# Substitutions in a minibinder against a bacterial TIR domain protein

The target was a toll/interleukin-1 receptor (TIR) domain-containing protein from Lactobacillaceae.

Target sequence: MKTVFISYLRSEVNKEKLDRLIKLLEESDIRVIIDERNLEIGGDLPLFMEKNLVESDFIIVILTSGYKKRADDREGGVGYEAAIMAASLSKRETIKKFLPVTFETYRDEIVPVFLASKLASDLSDNLDSITFKGAVNKLKRTILGISMD

Starting minibinder: NEDDEEDEREYKQLLEAVSDFLARRATASDAPSIERIRRLLAERDLSDAAIALVDLREAQRRRRQ

Modelled complex:
């Protein structure tokens, strides 16, 4: 059973699409871990990221402007890049675990620096549409290691 | 019955999405992919047709990068 952690900024996330994504993943026997401690204040960010990198096969990142700002902001603390390096033996292998996703029309401006080399999955279609489901099915194939012939 | 009605709604949704792609984004180089999607639609393989359209949208986005 594959395990996926979903990282997102609670105050900005499209909750309805998040819930739909979780449901679709769980229907394919993917264990989903969500960040119940994803609060605007508190939490030890380096330890939180380190734990999820170890415990999860993949990390889905829901791209929003606020998420990018937090991921890129290094003032007064340890940022996402430092947490990744603390938890990882290899940057390249660790970055493979990250699956960026957008619920809105894709824009380069919402991509955090540490994910700049990755192509985000576009889930901007209506959550009830077959194309939204198709985009999630493609994401599932990446998670489950299924190739198309 | 309800399954047939849902399939027809999904079929129509996908036809509209393909038409929109053709009108707004497609180039001549997309013709083989569009033909594959049309065959999948004709066979009512809607799940694979949707994935193929998603793939085509991603390929177009990669060309723009």
């Amino acid at each position: 059973m594959k395990t996926v952690f979903i990282s997102y900024l609670r105050s900005e996330v499209n909750k309805e699409k998040l819930d739909r994504l979780i449901k679709l993943l769980e229907e394919s026997d993917i264990r989903v871990i969500i960040d119940e401690r994803n609060l605007e204040i508190g939490g030890d960010l380096p330890l939180f990221m380190e734990k999820n990198l170890v415990e999860s096969d993949f990390i889905i990142v829901i791209l929003t402007s606020g998420y990018k700002k937090r991921a890129d902001d290094r003032e007064g603390g340890v940022g996402y890049e430092a947490a990744i390096m603390a938890a990882s033996l290899s940057k390249r292998e660790t970055i493979k675990k990250f699956l960026p996703v957008t619920f809105e029309t894709y824009r380069d401006e919402i991509v955090p620096v540490f994910l700049a080399s990755k192509l985000a999955s576009d889930l901007s279609d209506n959550l009830d549409s077959i194309t939204f489901k198709g985009a999630v099915n493609k994401l599932k194939r990446t998670i489950l290691g299924i190739s198309m012939d | 019955n309800e399954d047939d009605e849902e399939d027809e709604r999904e079929y129509k949704q996908l036809l509209e999405a393909v038409s929109d792609f053709l009108a707004r984004r497609a180039t001549a180089s997309d013709a083989p992919s569009i033909e594959r999607i049309r065959r999948l639609l004709a066979e009512r393989d809607l799940s694979d047709a949707a994935i193929a359209l998603v793939d085509l949208r991603e390929a177009q986005r990669r060309r723009r990068q």

Every structure and outcome here came from computational prediction, and none was confirmed by experiment.

## Trial 1: A17N/L53H/V54E

A17N/L53H/V54E was predicted to destabilize the complex greatly relative to the starting design. In the binder, V54 on helix 3 had packed against target A135, while A17 on helix 1 and L53 on helix 3 grazed target T131. The variant could not be placed reliably, so its contacts were unknown. Putting a charge where valine had made a nonpolar contact may have been costly.

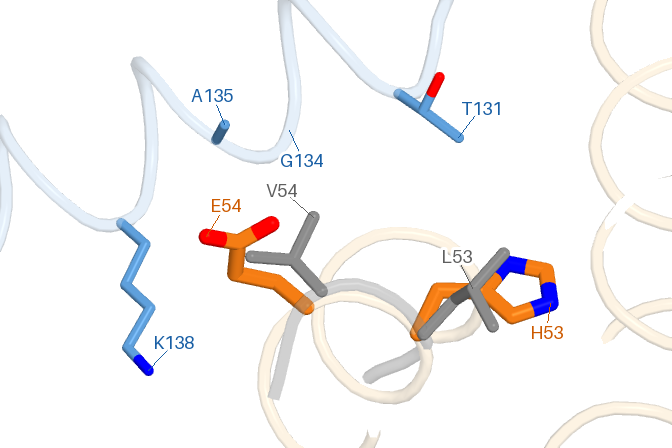
V54E and L53H overlaid on the earlier pose near target T131, G134, A135 and K138, with old side chains gray, new ones orange and target residues blue. These views use one predicted model apiece and draw its polar contacts as dashes; some don't hold up in repeat predictions, and the text doesn't count them.

## Trial 2: E10R/R62K

A large destabilization was also predicted for E10R/R62K. Binder E10, on helix 1, had rested against target I130, and R62, on helix 3, against target L119. No dependable pose emerged. The charge reversal at position 10 was the more drastic change and thus the likelier cause, though it was not tested alone.

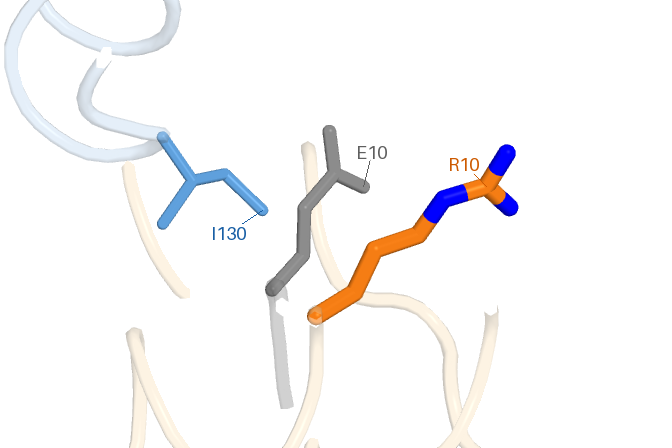
E10R overlaid on the earlier pose beside target I130.

## Trial 3: Q13H/L14Q/D55G/R57K

Q13H/L14Q/D55G/R57K was predicted to destabilize the complex severely. Binder Q13 had hydrogen-bonded to the backbone of target I130, and L14 had packed against the same residue. On helix 3, D55 and R57 had formed salt bridges with target K138 and D125, respectively. The new arrangement was uncertain, but a polar residue at 14 and a helix-weakening glycine at 55 were plausible liabilities.

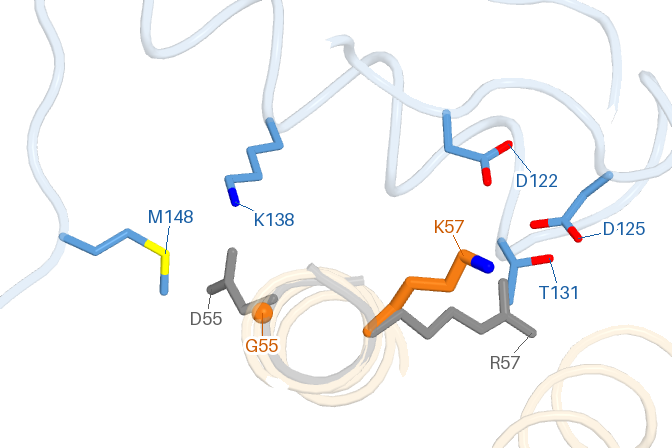
R57K and D55G on the earlier pose, with target D122, D125, T131, K138 and M148.

## Trial 4: A17L/L46E/R57Q/E58M

With A17L/L46E/R57Q/E58M, the complex was predicted to be strongly destabilized. Binder A17 and L46 (helix 3) had only brushed the target, whereas R57 and E58 had paired with the opposite charges of target D125 and K138. Neutral side chains cannot form salt bridges, which may help explain why no clear binding mode was found.

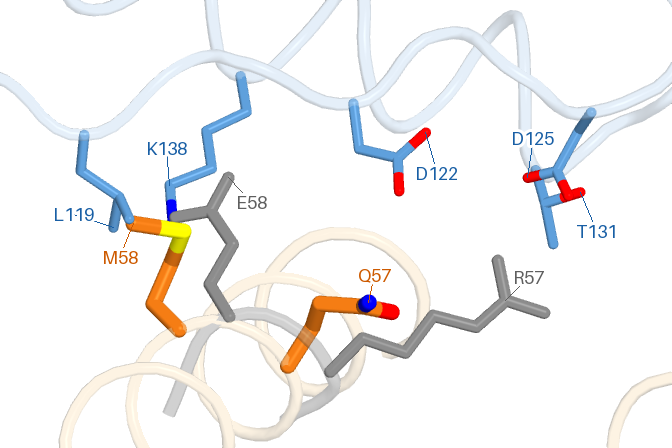
R57Q and E58M on the earlier pose, with target L119, D122, D125, T131 and K138.

## Trial 5: E10D/A17L/R57I

E10D/A17L/R57I brought a large predicted destabilization. It shortened the acid beside target I130, enlarged the side chain near target T131 and removed the positive charge facing target D125. The variant's placement was unresolved, so blaming the lost salt bridge remained an inference.

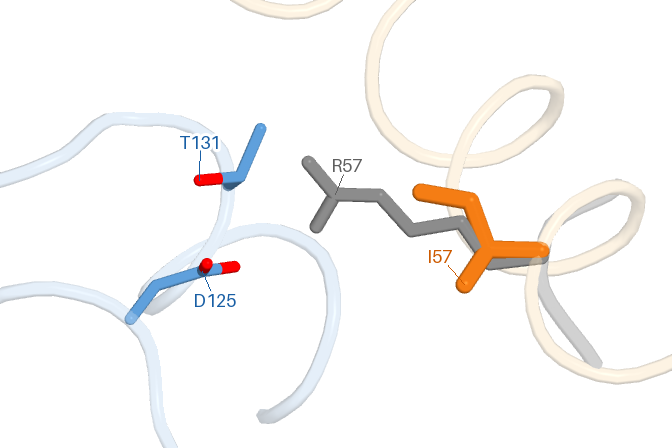
R57I on the earlier pose, with target D125 and T131.

## Trial 6: A17L/R57K/E58Q/R62Y

A17L/R57K/E58Q/R62Y was predicted to destabilize the complex, and the starting design remained the best design so far. Binder K57 kept the salt bridge to target D125, and L17 only skimmed target I130 and T131. Q58 gave up the salt bridge to target K138 for a hydrogen bond to the backbone of target A120, while Y62 reached target Y106 as well as L119.

Elsewhere, binder I51 and V54 gained packing against target K138 and T131, respectively, and R61 exchanged its backbone hydrogen bond with target A120 for a salt bridge to target D122. The new contacts apparently did not repay those lost.

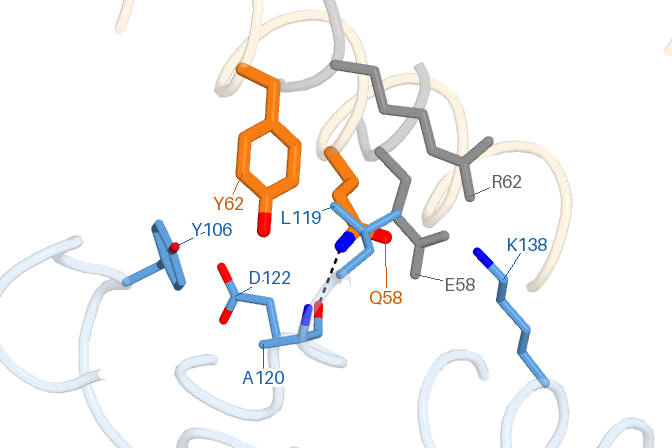
E58Q and R62Y with target Y106, L119, A120, D122 and K138.

## Trial 7: I51E/E58Y/R62F

The prediction for I51E/E58Y/R62F was a sharply destabilized complex. Binder I51, on helix 3, had lain against target G134, N137 and M148, where a charged glutamate was probably a poor substitute. Tyrosine at 58 also removed a charge paired with target K138, and phenylalanine replaced the arginine against target L119. No trustworthy pose was available to separate these effects.

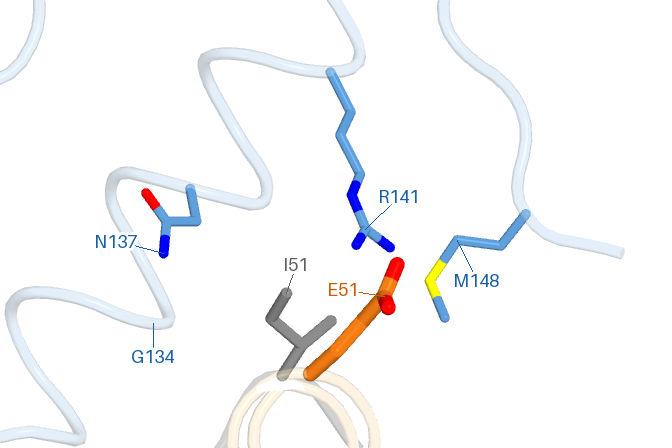
I51E on the earlier pose, with target G134, N137, R141 and M148.

## Trial 8: D4E/E6Q/I51L

D4E/E6Q/I51L was predicted to stabilize the complex greatly, and the variant became the best design so far. Where binder I51 had touched target G134, N137 and M148, L51 packed against target K138, R141 and M148. Binder V54 also gained contact with target K138, although D48 lost its salt bridge to target R141.

Leucine branches farther from the backbone than isoleucine and favors helices, so it may have fitted better against the long hydrocarbon stems of lysine and arginine. Positions 4 and 6, on helix 1, made no lasting target contact before or after. That pointed toward I51L without isolating it, and all three substitutions were carried forward.

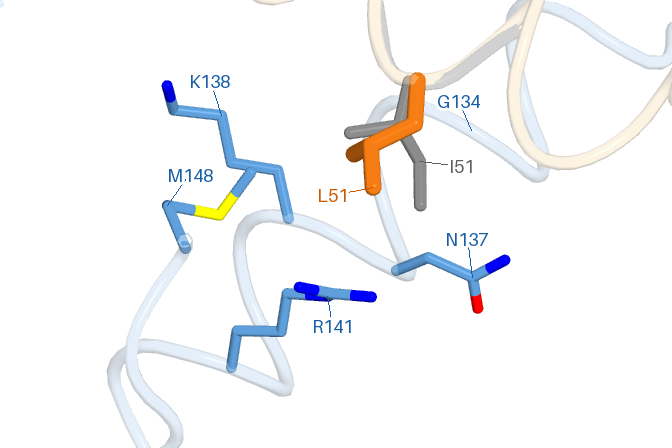
I51L with target G134, N137, K138, R141 and M148.

## Trial 9: L46M/V54H/R57N

Against the new best design so far, L46M/V54H/R57N was predicted to be strongly destabilizing. Binder V54 had nestled against target G134, A135 and K138, probably leaving little room for a histidine ring. Asparagine at 57 lacked the charge to pair with target D125, while L46 had been peripheral. The variant had no well-defined position on the target.

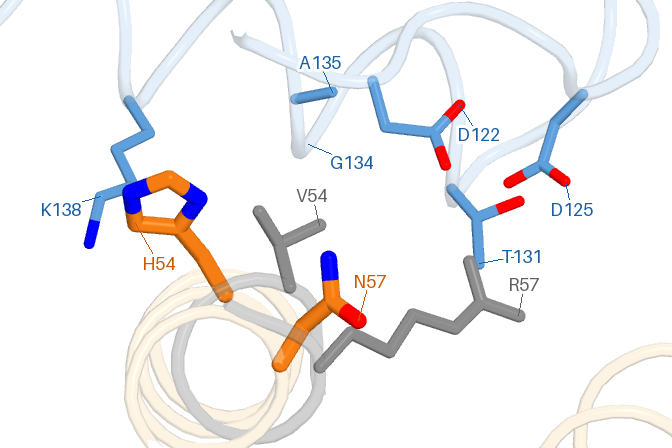
V54H and R57N on the earlier pose, with target D122, D125, T131, G134, A135 and K138.

## Trial 10: L46Q/R57K

L46Q/R57K was predicted to destabilize the complex greatly. Binder L46 had only grazed target I130, and lysine at 57 had preserved the salt bridge to target D125 in trial 6. The old contacts therefore did not explain the size of the loss, and the new ones could not be determined.

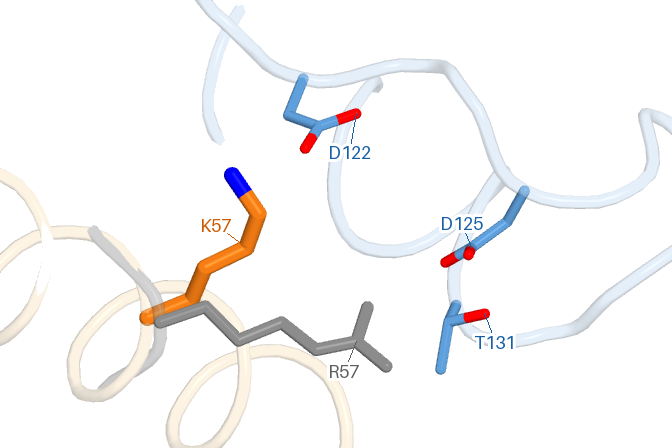
R57K on the earlier pose, with target D122, D125 and T131.

## Trial 11: E10M/Q13L/R62I

Severe destabilization was predicted for E10M/Q13L/R62I. In the best design so far, E10 formed a salt bridge with target K133, Q13 hydrogen-bonded to the backbone of target I130, and R62 leaned on target L119. Nonpolar replacements could not supply the polar interactions, a possible reason that no reliable pose appeared.

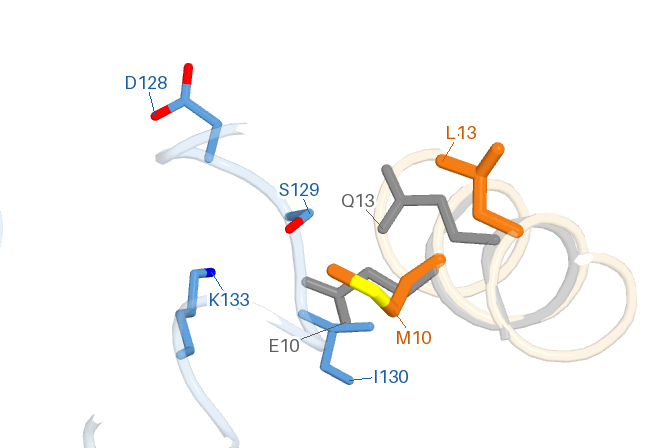
Q13L and E10M on the earlier pose, with target D128, S129, I130 and K133.

## Trial 12: R57A/E58Q/R61N

R57A/E58Q/R61N was predicted to destabilize the complex heavily. It stripped helix 3 of charges paired with target D125 and K138 and replaced R61, which had packed against target L119 and hydrogen-bonded to the backbone of target A120. Asparagine may have been too short to reach, though the new geometry was uncertain.

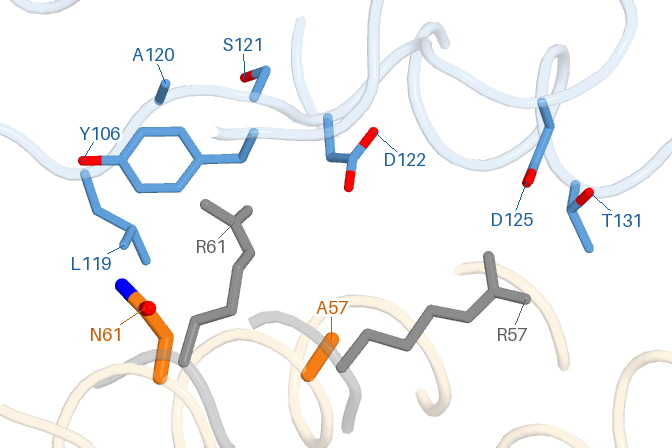
R61N and R57A on the earlier pose, with target Y106, L119, A120, S121, D122, D125 and T131.

## Trial 13: E10Q/A50L/R61H/R62L

For E10Q/A50L/R61H/R62L, the predicted destabilization was large. The small binder residue A50, on helix 3, had sat directly against target I130, so leucine may have crowded that spot. The variant also lost the charge facing target K133 and the arginines lying on target L119, and it could not be positioned with confidence.

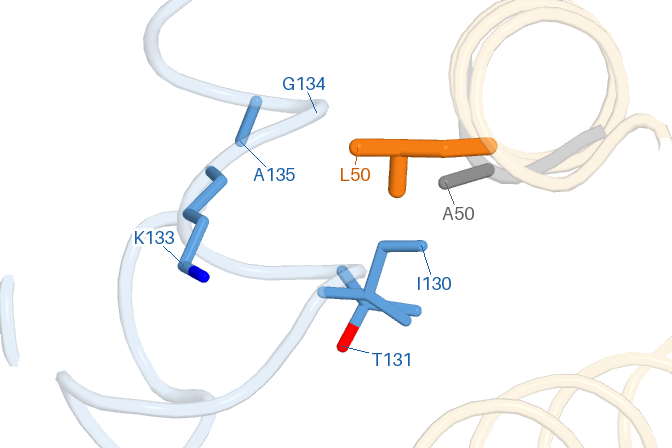
A50L on the earlier pose, with target I130, T131, K133, G134 and A135.

## Trial 14: E10D/L53A/R57E

E10D/L53A/R57E was predicted to destabilize the complex sharply. It shortened the binder side chains near target K133 and T131 and put an acid where R57 had paired with target D125. Repulsion between the negative charges was a reasonable explanation, but there was no dependable pose to support it.

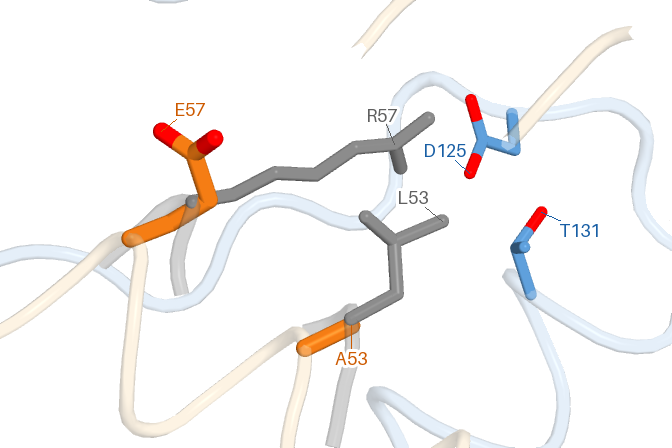
R57E and L53A on the earlier pose, with target D125 and T131.

## Trial 15: L51G/R57K/E58M/R61I

L51G/R57K/E58M/R61I left the complex greatly destabilized in the prediction. Glycine removed the binder side chain that had rested on target K138, R141 and M148. Methionine could not keep the salt bridge to target K138, nor could isoleucine's side chain hydrogen-bond to target A120. With the pose unresolved, any of these losses might have contributed.

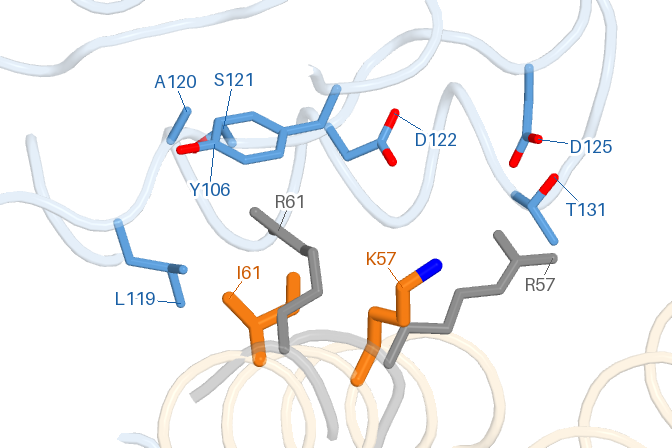
R57K and R61I on the earlier pose, with target Y106, L119, A120, S121, D122, D125 and T131.

## Trial 16: E10M/L14Q/L46K/L51F

Together, E10M/L14Q/L46K/L51F were predicted to destabilize the complex strongly. Binder positions 10, 14 and 46 had all bordered target I130, and E10 had also paired with target K133. Besides these disturbances, a rigid phenylalanine ring may have fitted poorly in leucine's place against target K138, R141 and M148. No clear binding mode emerged.

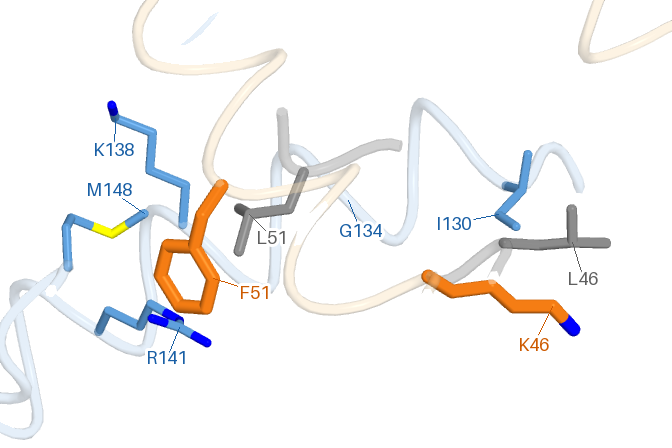
L51F and L46K on the earlier pose, with target I130, G134, K138, R141 and M148.

## Trial 17: L46R/L51I

A large predicted destabilization followed L46R/L51I, and the binder's placement became uncertain. Restoring isoleucine probably undid leucine's packing against target K138 and R141, in keeping with trial 8. Arginine could also have been responsible: although binder L46 hardly reached target I130, every variant that replaced it fared much worse.

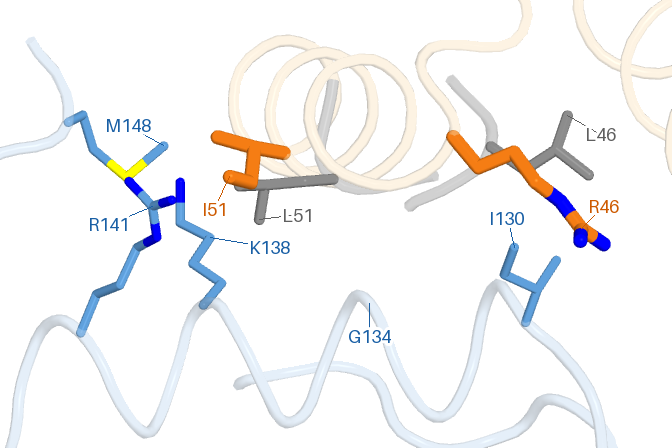
L51I and L46R on the earlier pose, with target I130, G134, K138, R141 and M148.

## Trial 18: E10D/S47D

E10D/S47D was predicted to stabilize the complex, and both substitutions joined the best design so far. Binder D10 still packed against target I130 but no longer formed a salt bridge with target K133. That role passed to D47 on helix 3, where serine had only brushed target I130.

The lysine may have been better served from this new position. E10D had also appeared in trials 5 and 14, a reminder that a losing combination does not condemn each of its members.

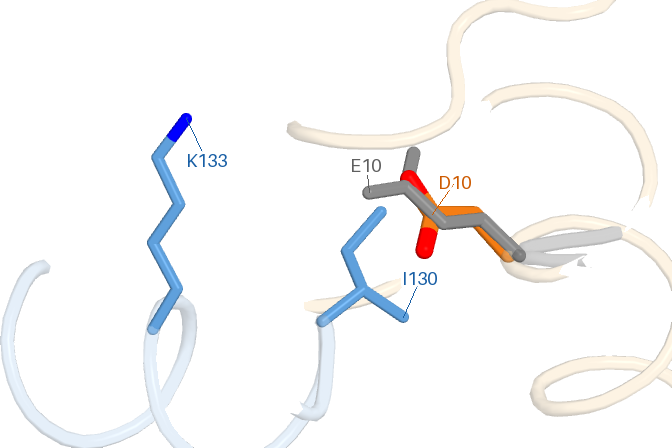
E10D with target I130 and K133.

## Trial 19: Q13H/A52L/D55Q/E58D

Further stabilization was predicted for Q13H/A52L/D55Q/E58D, and all four substitutions were kept. Binder H13 stayed against target S129 and traded glutamine's hydrogen bond with the backbone of target I130 for packing and a hydrogen bond with target T131. Q55 gave up a salt bridge to target K138 and instead packed against target K138 and M148.

The shorter D58 retained its packing against target L119 and K138 and its salt bridge to the latter, perhaps making the charge at 55 dispensable. Position 52, on helix 3, had no persistent target contact in either form. No single substitution could be credited.

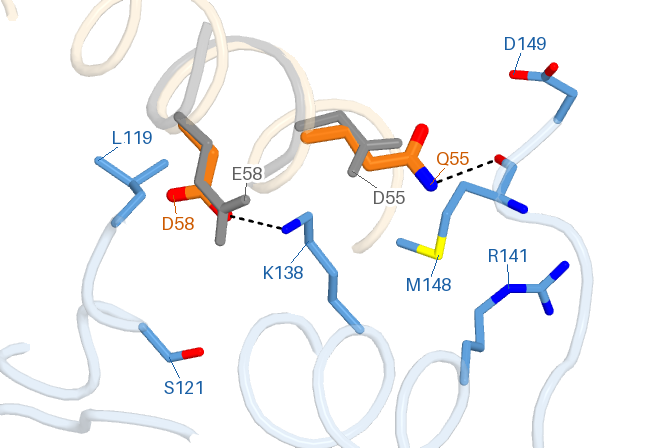
E58D and D55Q with target L119, S121, K138, R141, M148 and D149.

## The resulting design

The best design overall came from trial 19: NEDEEQDERDYKHLLEAVSDFLARRATASDAPSIERIRRLLAERDLDDAALLLVQLRDAQRRRRQ

It carried D4E/E6Q/E10D/Q13H/S47D/I51L/A52L/D55Q/E58D, which together were predicted to stabilize the complex greatly relative to the start, with a confidently modelled interface.

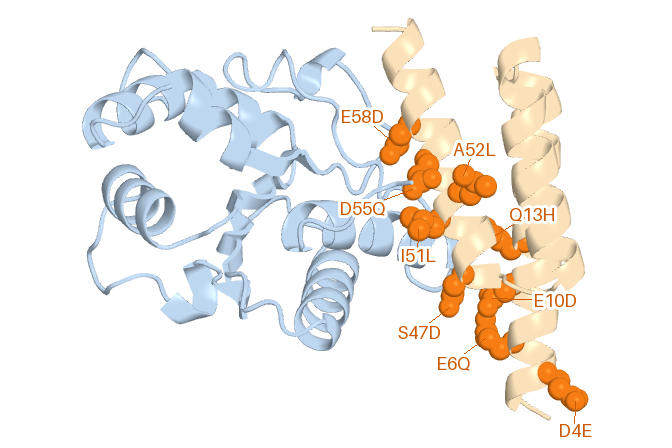
The whole final complex, with the target pale blue, the binder pale orange and side chains that differ from the start as orange spheres.

## What this target wants from a binder

Around target I130, the predictions favored leucine at binder position 14, a small alanine at 50 and an acid at 10. Beside these, aspartate at 47 paired with target K133 and histidine at 13 hydrogen-bonded to target T131.

Around target K138, they favored packing from leucine at 51, a compact valine at 54 and glutamine at 55, with an acid at 58 supplying the salt bridge. Arginine suited position 57, opposite target D125, and positions 61 and 62, against target L119, although binder R62 ended up near the like charge of target K138.

The predictions disfavored variants with more bulk at 50, a larger polar residue at 54, glycine, glutamate or phenylalanine at 51, a lost or reversed charge at 10, 57 or 58, or a replacement for binder L14, L46, R61 or R62. Because substitutions always came in groups, each of these preferences was an inference from combinations.